The binder in this run covers a patch of loops and short helical stretches on a dynein heavy chain motor-region protein from Oikopleura dioica. Leucines, prolines and tyrosines lie there among polar side chains and exposed backbone. The binder is a 76-residue minibinder that meets this surface with two helices and the loop between them.

Target: MAGVSCGAKDLSDILLKDKSGKIAESGKQVLLVEANTNITPTFLKYQNVNFLMALSQDDMRPDCIRMALIGALRFGKCFIIDIDKLPLYNAIETYMDMIKPGLYKDLLSGEVMKNEYWKQLVKPTDDEPYQGSNFNESQFERFHFVLLTHSVPDKTISDLFYTITIE

Starting binder: SEELIDEAQDVLKKVLRKFRRRYERGDGSFSAETEIELLELHFEFRRLAKEDADGNPPDDDEIRDLIERLEDLAER

The predicted pose of the binder on its target:
């Protein structure tokens, strides 16, 4: 059971910078749990991250998710999806897999960061910063996928992630 | 009508709260199909509400259909 409890103001060091190295050491992506407050979305939106909301139809378009993912990989940023208070874990997997079958599983397992996987996600029509010559796999170490939930996850879900719980 | 949009919003809120409470009680996980349907009904409500706010009110039958689908989802 990998994880830590902290205040929202600690997220820069704990999540965005992974200063302790615990996220990287876990080999897992992140589940951020804020069950009792709702202040982290505002804080995170002003950080250098790609932030999508599951309750936004525009954000959940496959092309929007794809661009947010490849942008986060390209620039070494957190890619965050806020699922609100709802248990939308299977829905998020479904939307991810519309981009490429098995993408969600490959994201959680870290396969997305290996073997030039990003080549399968970019399109020739993408803007220049997202063309293949601009990807630098050394920056993938700063990349983290983050599910942000405002509801208490069950153990089956929380065991899949490095879990950061906001007090 | 605005009355029906308000009713649809109330029904949607109740359905979302029911799903959250079922999950938090440990009454089992939901299928991907159920989660997607919940989201798609939420998105449809948001679209109808925006059309109404933009001065382009949707047909009352469309709103009633949404309410019925939300109520059906809540009874599963």
């Amino acid at each position: 059971m990998a994880g830590v409890s902290c205040g929202a103001k600690d997220l820069s060091d704990i999540l965005l910078k992974d200063k302790s190295g615990k996220i990287a050491e876990s080999g897992k992506q992140v589940l951020l749990v804020e069950a009792n407050t709702n202040i982290t979305p505002t804080f995170l939106k002003y950080q250098n991250v790609n932030f999508l909301m599951a309750l936004s139809q525009d954000d959940m378009r496959p092309d929007c998710i794809r661009m947010a993912l490849i942008g986060a990989l390209r620039f070494g940023k957190c890619f965050i999806i806020d699922i609100d208070k709802l248990p939308l874990y299977n829905a998020i997997e479904t939307y991810m897999d519309m981009i490429k079958p098995g993408l969600y599983k490959d994201l959680l397992s870290g396969e997305v960061m290996k073997n030039e996987y990003w080549k399968q996600l970019v399109k020739p029509t993408d803007d220049e910063p997202y063309q293949g010559s601009n990807f630098n796999e050394s920056q993938f170490e700063r990349f983290h996928f983050v599910l942000l939930t405002h509801s208490v996850p069950d153990k089956t879900i929380s065991d899949l992630f490095y879990t950061i719980t906001i007090e | 009508s605005e009355e029906l949009i308000d009713e649809a919003q109330d029904v949607l809120k109740k359905v979302l709260r029911k799903f959250r409470r079922r999950y938090e009680r440990g009454d089992g996980s939901f299928s991907a199909e159920t989660e997607i349907e919940l989201l798609e009904l939420h998105f449809e409500f948001r679209r109808l509400a925006k059309e109404d706010a933009d001065g382009n009110p949707p047909d009352d039958d469309e709103i009633r259909d949404l309410i019925e689908r939300l109520e059906d989802l809540a009874e599963r």

Every structure and binding outcome here is computed, and none is measured. Each round edits the best design so far and is compared with it. All the binder residues discussed are numbered below 50, and all the target residues above 50.

## Round 1: positions 35 and 43

Are p.Glu35Gln and p.Phe43Tyr, both in the second helix, expected to increase affinity? Yes, an increase is expected. Gln35 keeps glutamate's hydrogen bonds to the backbone of target Asn90 and Ala91, gives up those to Tyr89 and the Asn90 side chain, and adds one to the Pro87 backbone. Its amide can donate as well as accept, which may suit this loop.

Tyr43 still lies against target Leu55, Ser56 and Gln57, loses Met60, and gains a hydrogen bond to the Ala54 backbone. Either edit could be responsible, and both carry forward.

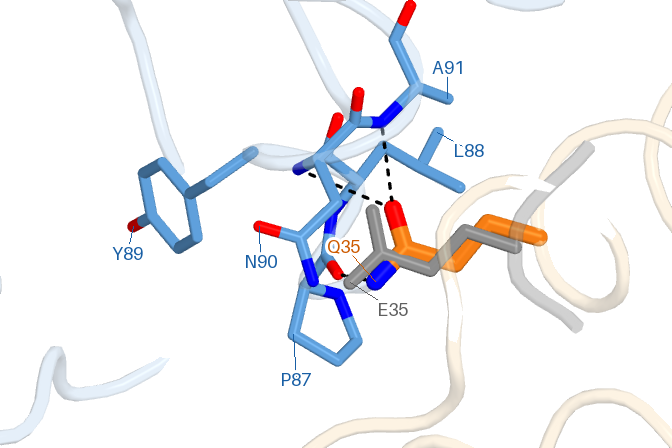
The p.Glu35Gln edit beside target Pro87 to Ala91, with the old side chain gray, the new one orange and target residues blue. Here and below, any dashes link polar atoms that lie close in one sampled model; the text follows the consensus of the predictions, so the two can differ.

## Round 2: position 43

Does p.Tyr43Trp improve binding? No, predicted binding is neither better nor worse. Tryptophan keeps the Ala54 bond and reaches target Met60 and Tyr95, but binder Phe30 and Ala32 lose contacts with Asn90. Gains and losses may cancel, and Tyr43 stays.

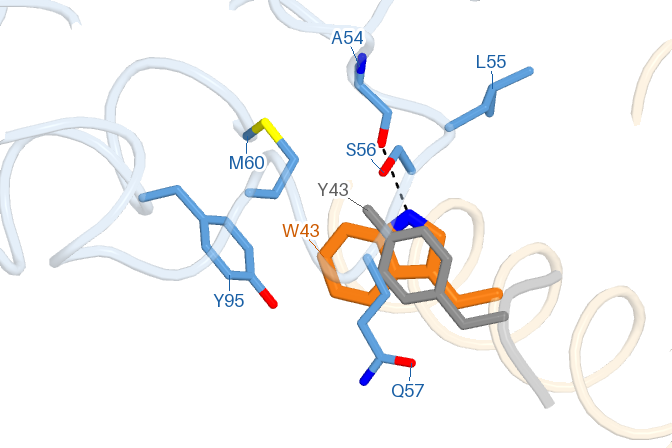
The p.Tyr43Trp edit with target Ala54 to Gln57, Met60 and Tyr95.

## Round 3: position 20

How does p.Arg20Ile affect binding? Modelled binding is essentially unchanged. Arg20, in the first helix, puts a positive charge close to target Lys85. Isoleucine removes that charge and trades a Ser151 contact for Leu86. The apparent repulsion seems to cost little, and arginine stays.

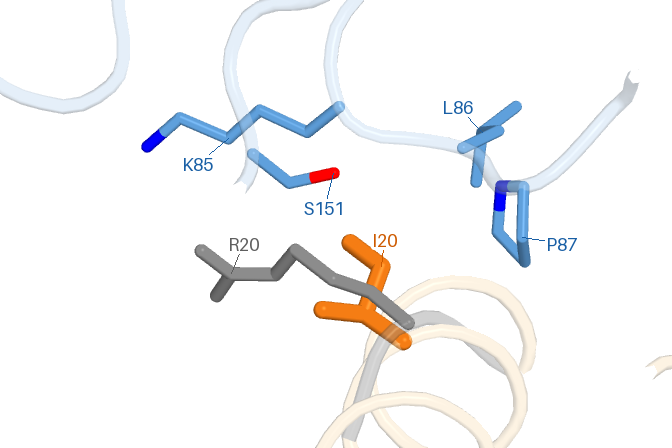
The p.Arg20Ile edit with target Lys85, Leu86, Pro87 and Ser151.

## Round 4: positions 16, 24 and 30

Which binds more strongly, the best design so far or a variant with p.Leu16Arg, p.Glu24Ile and p.Phe30Val? The existing design is predicted to. Arg16 still touches target Leu86, but brings a charge to a greasy neighbor. Ile24 loses glutamate's faint contact with Ser151 and Val152, and in the loop Val30 loses the backbone hydrogen bond to Asn90. The blame cannot be divided, and all three are dropped.

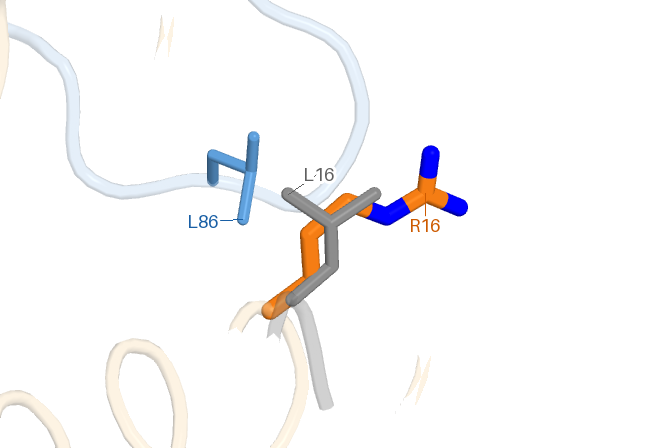
The p.Leu16Arg edit with target Leu86.

## Round 5: positions 20 and 23

Is p.Arg20Ile with p.Tyr23Ala better, worse or a tie? Worse, by prediction. Ile20 alone made no real difference, which points to position 23. Tyr23 reaches from the first helix across target Pro87, Pro153 and Asp154, hydrogen bonding to both backbone and side chain of Asp154. Alanine keeps only the Pro87 contact, and the pair is discarded.

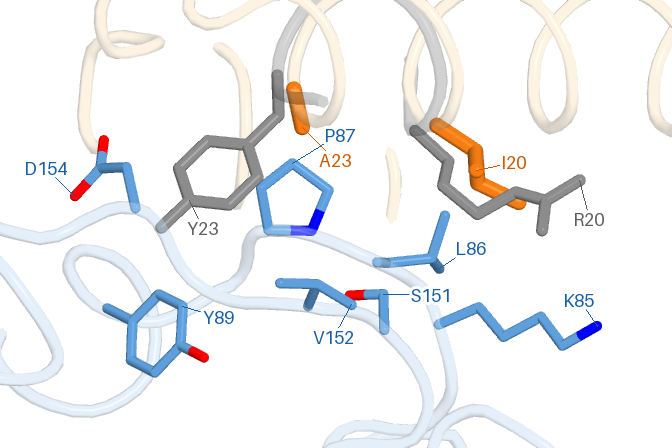
The p.Tyr23Ala and p.Arg20Ile edits with target Lys85 to Pro87, Tyr89, Ser151, Val152 and Asp154.

## Round 6: positions 30, 32 and 43

What comes of p.Phe30Tyr, p.Ala32Val and p.Tyr43Ala? A large reduction in predicted binding. The variant cannot be placed reliably on the target, so its contacts are unknown. Removing the ring at 43 or crowding target Asn90 with valine could each hurt, but both are guesses. None of the three is kept.

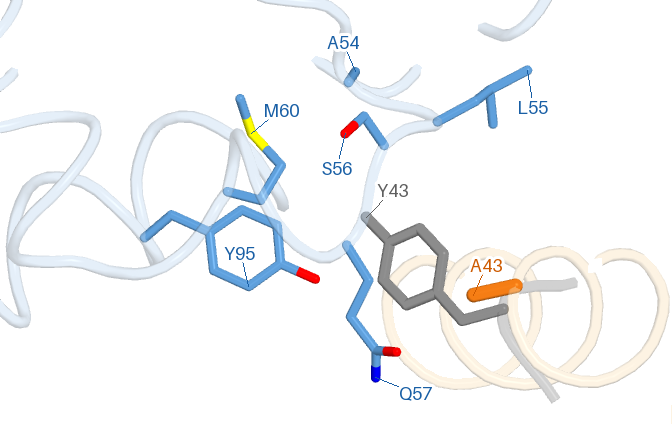
The p.Tyr43Ala edit with target Ala54 to Gln57, Met60 and Tyr95.

## Round 7: position 20

Is p.Arg20Gln expected to increase affinity? No, no real change is expected. Glutamine still rests against target Lys85 and lets go of Ser151. Once again, removing the charge brings no clear benefit, so Arg20 remains.

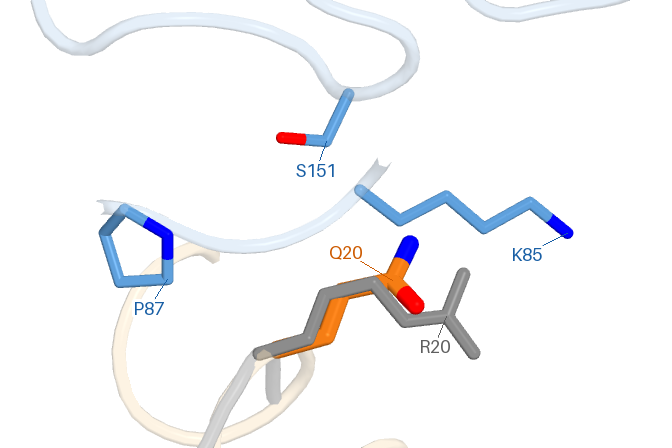
The p.Arg20Gln edit with target Lys85, Pro87 and Ser151.

## Round 8: position 20

Is p.Arg20Asn an improvement? No, it is a predicted regression. Asparagine hydrogen bonds to the backbone of target Lys85 but no longer packs against it, and binder Tyr23 loses its bond to the Asp154 side chain. This short polar residue may secure its own bond at its neighbor's expense. It is set aside.

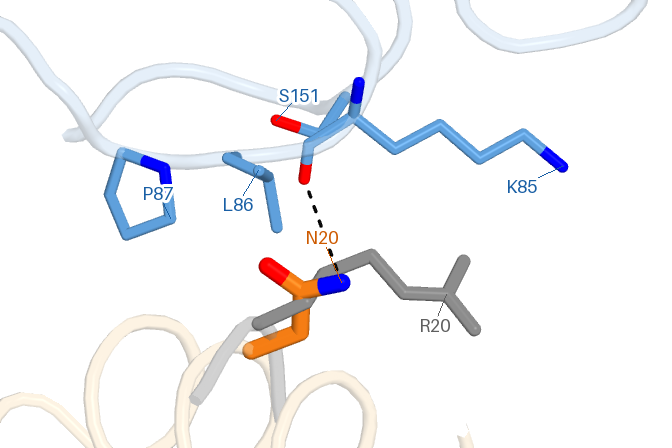
The p.Arg20Asn edit with target Lys85, Leu86, Pro87 and Ser151.

## Round 9: position 29

How does binding respond to p.Ser29Leu? It improves in the model. Ser29, in the binder's loop, only grazes target Asn90. Leucine settles against the rings of Pro87 and Tyr89, and binder Gln35 adds packing against Ala91. Covering those nonpolar rings probably explains the gain, and Leu29 carries forward.

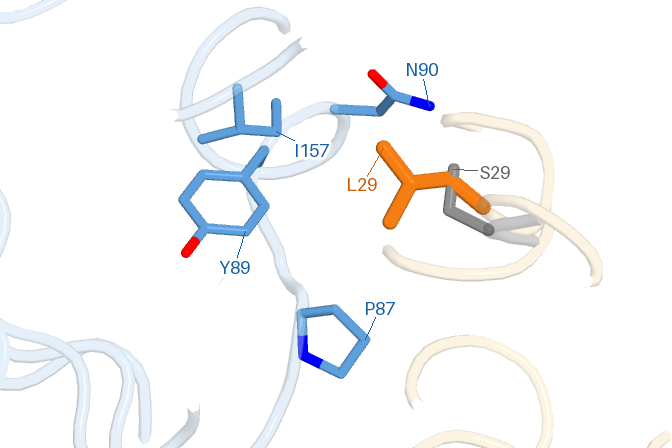
The p.Ser29Leu edit with target Pro87, Tyr89, Asn90 and Ile157.

## Round 10: position 43

With Leu29 in place, does p.Tyr43Trp or the best design so far bind more strongly? They look equivalent in the prediction. Tryptophan again adds target Met60 and Tyr95, while binder Phe30 and Gln35 lose backbone hydrogen bonds to Asn90 and Pro87, respectively. The bigger ring seems to redistribute contacts without net gain, and tyrosine stays.

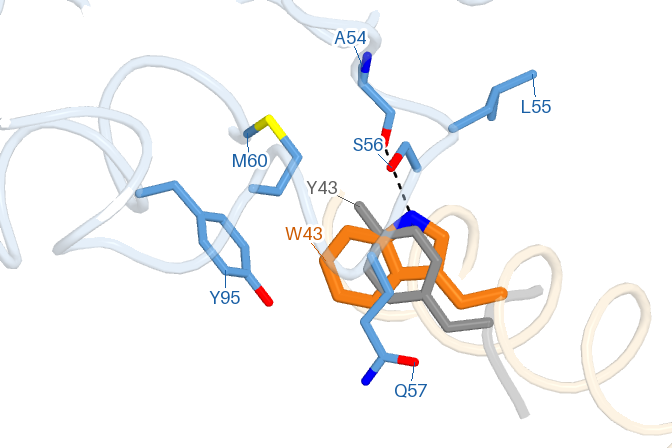
The p.Tyr43Trp edit with target Ala54 to Gln57, Met60 and Tyr95.

## Round 11: positions 35 and 43

Would you call p.Gln35Asp with p.Tyr43Phe better, worse or level? The prediction says worse. The shorter, charged Asp35 makes none of glutamine's backbone hydrogen bonds and touches only target Leu88. Phe43 keeps its packing but lacks the hydroxyl to bond with Ala54, and binder Arg46 loses its bond to the Leu55 backbone. Any of these losses could matter, and neither edit is kept.

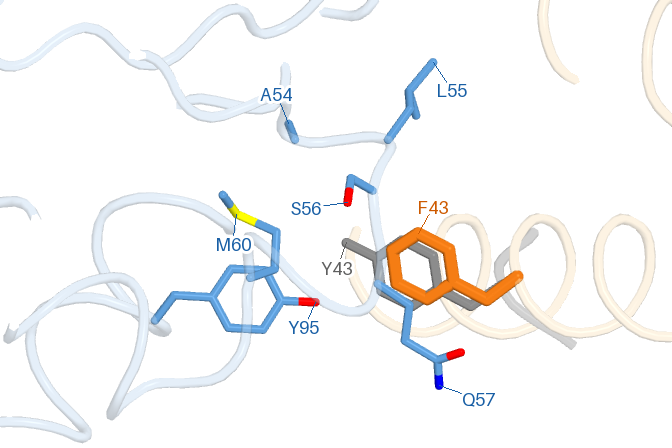
The p.Tyr43Phe edit with target Ala54 to Gln57, Met60 and Tyr95.

## Round 12: position 19

What does p.Phe19Met do to binding? No meaningful shift is predicted. Phe19, in the first helix, only brushes target Pro87, whereas flexible methionine lies against both Leu86 and Pro87. The contacts don't explain why this fails to help. Phe19 stays.

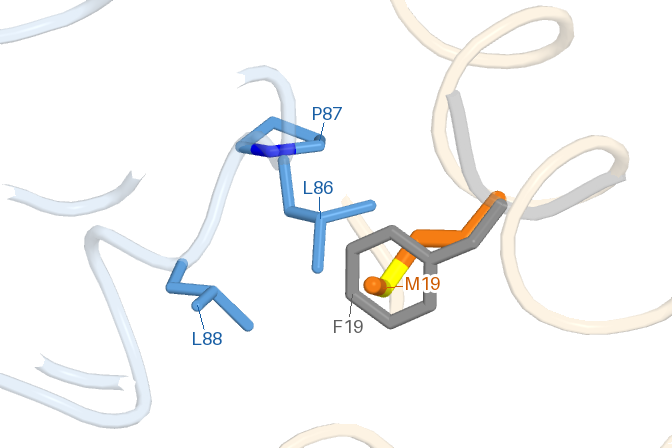
The p.Phe19Met edit with target Leu86, Pro87 and Leu88.

## Round 13: positions 23, 31 and 46

Should p.Tyr23Val, p.Ser31Pro and p.Arg46Ala raise affinity? No, a decrease is expected. Valine, like alanine, keeps target Pro87 but loses Pro153 and Asp154. Pro31 in the loop skims Asn90 much as serine does, and Ala46 in the second helix gives up the Leu55 backbone bond. Round 5 makes losing Tyr23 the likeliest cause, though it is not isolated here. All three are dropped.

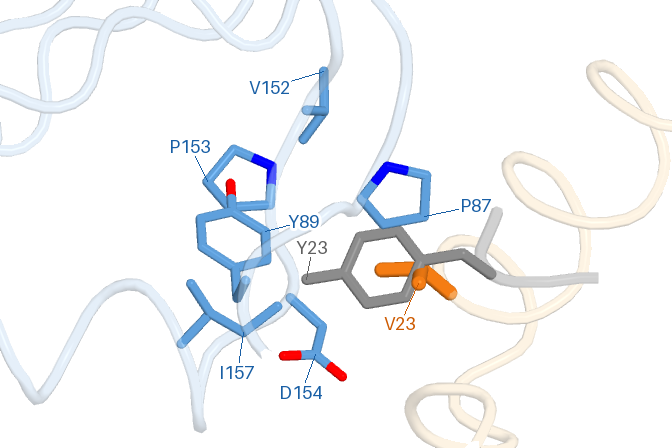
The p.Tyr23Val edit with target Pro87, Tyr89, Val152 to Asp154 and Ile157.

## Round 14: positions 16, 30 and 36

Do p.Leu16Gln, p.Phe30Trp and p.Ile36Val improve the design? Yes, an improvement is predicted. Gln16 retains the contact with target Leu86, and Trp30 the backbone bond to Asn90. In the second helix, the smaller Val36 keeps Ala91 and Thr94 and adds Tyr95.

Elsewhere, binder Glu40 gains a hydrogen bond to Tyr95, Phe19 meets Leu86 and Tyr23 meets Tyr89, though Gln35 loses its Pro87 bond. The binder may be seating more snugly, but no single edit can take the credit. All three carry forward.

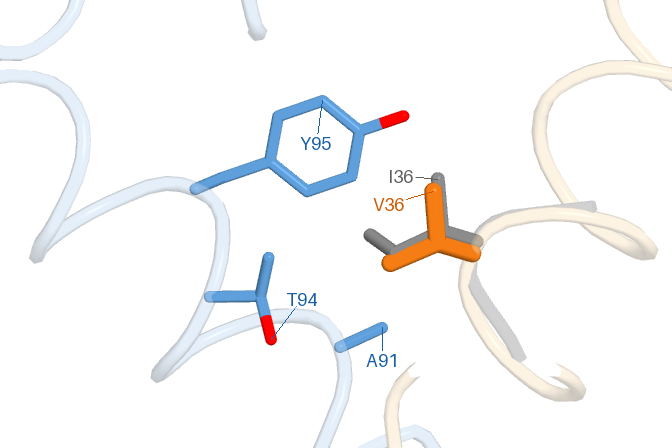
The p.Ile36Val edit with target Ala91, Thr94 and Tyr95.

## Round 15: positions 20, 40 and 46

How does binding fare with p.Arg20Leu, p.Glu40Asp and p.Arg46Tyr? It is about unchanged in the model. Leu20 makes only glancing contact around target Lys85, the shorter Asp40 loses the Tyr95 hydrogen bond, and Tyr46 loses what is by now a marginal touch on Leu55. These contacts appear dispensable, and the edits are not adopted.

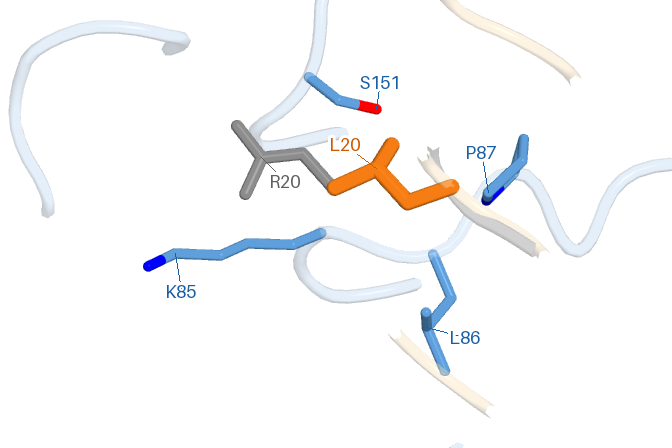
The p.Arg20Leu edit with target Lys85, Leu86, Pro87 and Ser151.

## Round 16: positions 20 and 46

Which is stronger, p.Arg20Ile with p.Arg46Lys or the best design so far? Neither, as they are predicted to be equivalent. Ile20 again adds target Leu86 to the Lys85 contact, and Lys46 finds no lasting partner. Both positions seem peripheral, and both arginines stay.

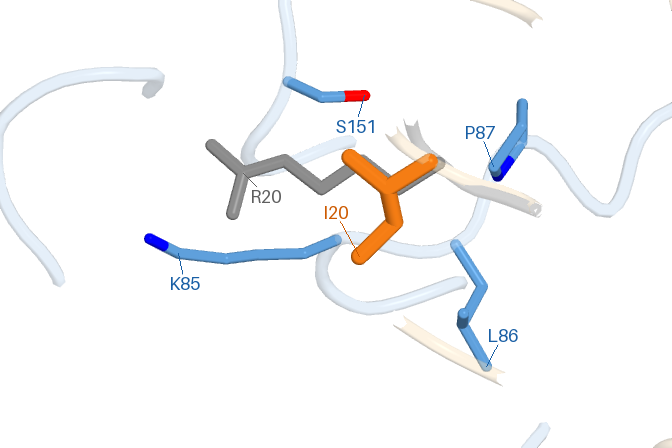
The p.Arg20Ile edit with target Lys85, Leu86, Pro87 and Ser151.

## Round 17: positions 20 and 40

Is p.Arg20Lys with p.Glu40Asp a win, a loss or a tie? A predicted tie. Lys20 only lightly touches target Lys85, Leu86 and Pro87. Asp40 again misses the Tyr95 bond, and binder Val36 loses its contact there too. The Glu40 bond looks optional, and the design stays as it is.

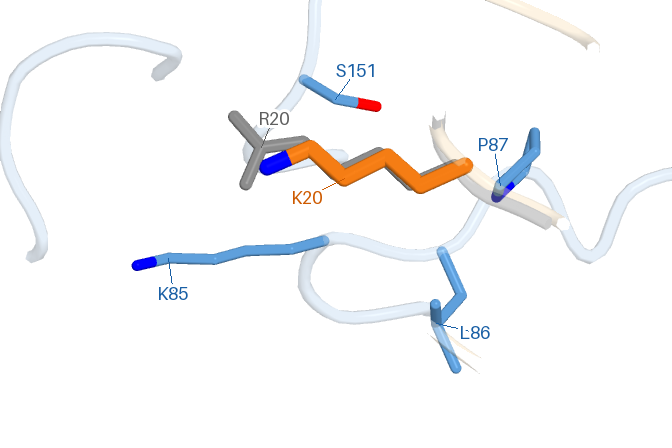
The p.Arg20Lys edit with target Lys85, Leu86, Pro87 and Ser151.

## What this target wants

The best design overall comes from round 14 and carries p.Leu16Gln, p.Ser29Leu, p.Phe30Trp, p.Glu35Gln, p.Ile36Val and p.Phe43Tyr. It is predicted to bind far better than the starting binder, with a confidently modelled interface.

Final binder: SEELIDEAQDVLKKVQRKFRRRYERGDGLWSAETQVELLELHYEFRRLAKEDADGNPPDDDEIRDLIERLEDLAER

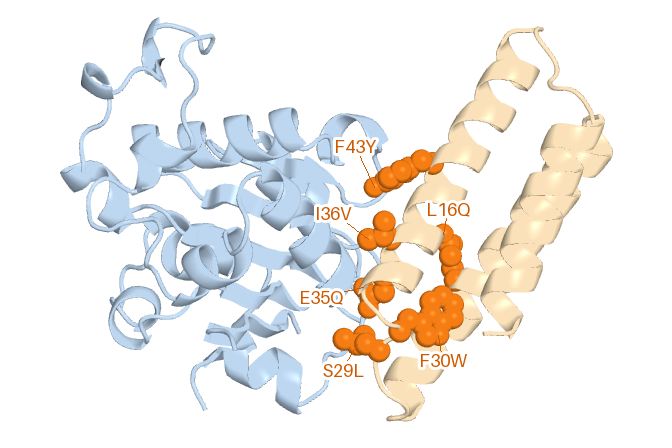
The whole final complex, with the target pale blue, the binder pale orange and side chains that differ from the start as orange spheres.

The predictions favor nonpolar cover over the target's Leu86 to Tyr89 loop, with hydrogen bonds around it. The clearest cases are binder Leu29, lying on Pro87 and Tyr89, and Tyr23, which spans from that loop to Asp154.

With less certainty, they favor glutamine at binder position 35 for the Asn90 and Ala91 backbone, and at 43 an aromatic that can donate a hydrogen bond to Ala54, either tyrosine or tryptophan. Aliphatic Val36 and Leu39 cover target Ala91, Thr94, Tyr95 and Leu88, although 39 is never varied. The best designs keep a large aromatic at 30, whose backbone bonds to Asn90.

The predictions argue against small side chains at binder position 23 and asparagine at 20. Aspartate at 35, alanine at 43, valine at 30 or 32 and arginine at 16 are suspect, but each appears only alongside other edits. Otherwise positions 20, 40 and 46 tolerate several substitutions, and removing the positive charge beside target Lys85 brings no predicted gain.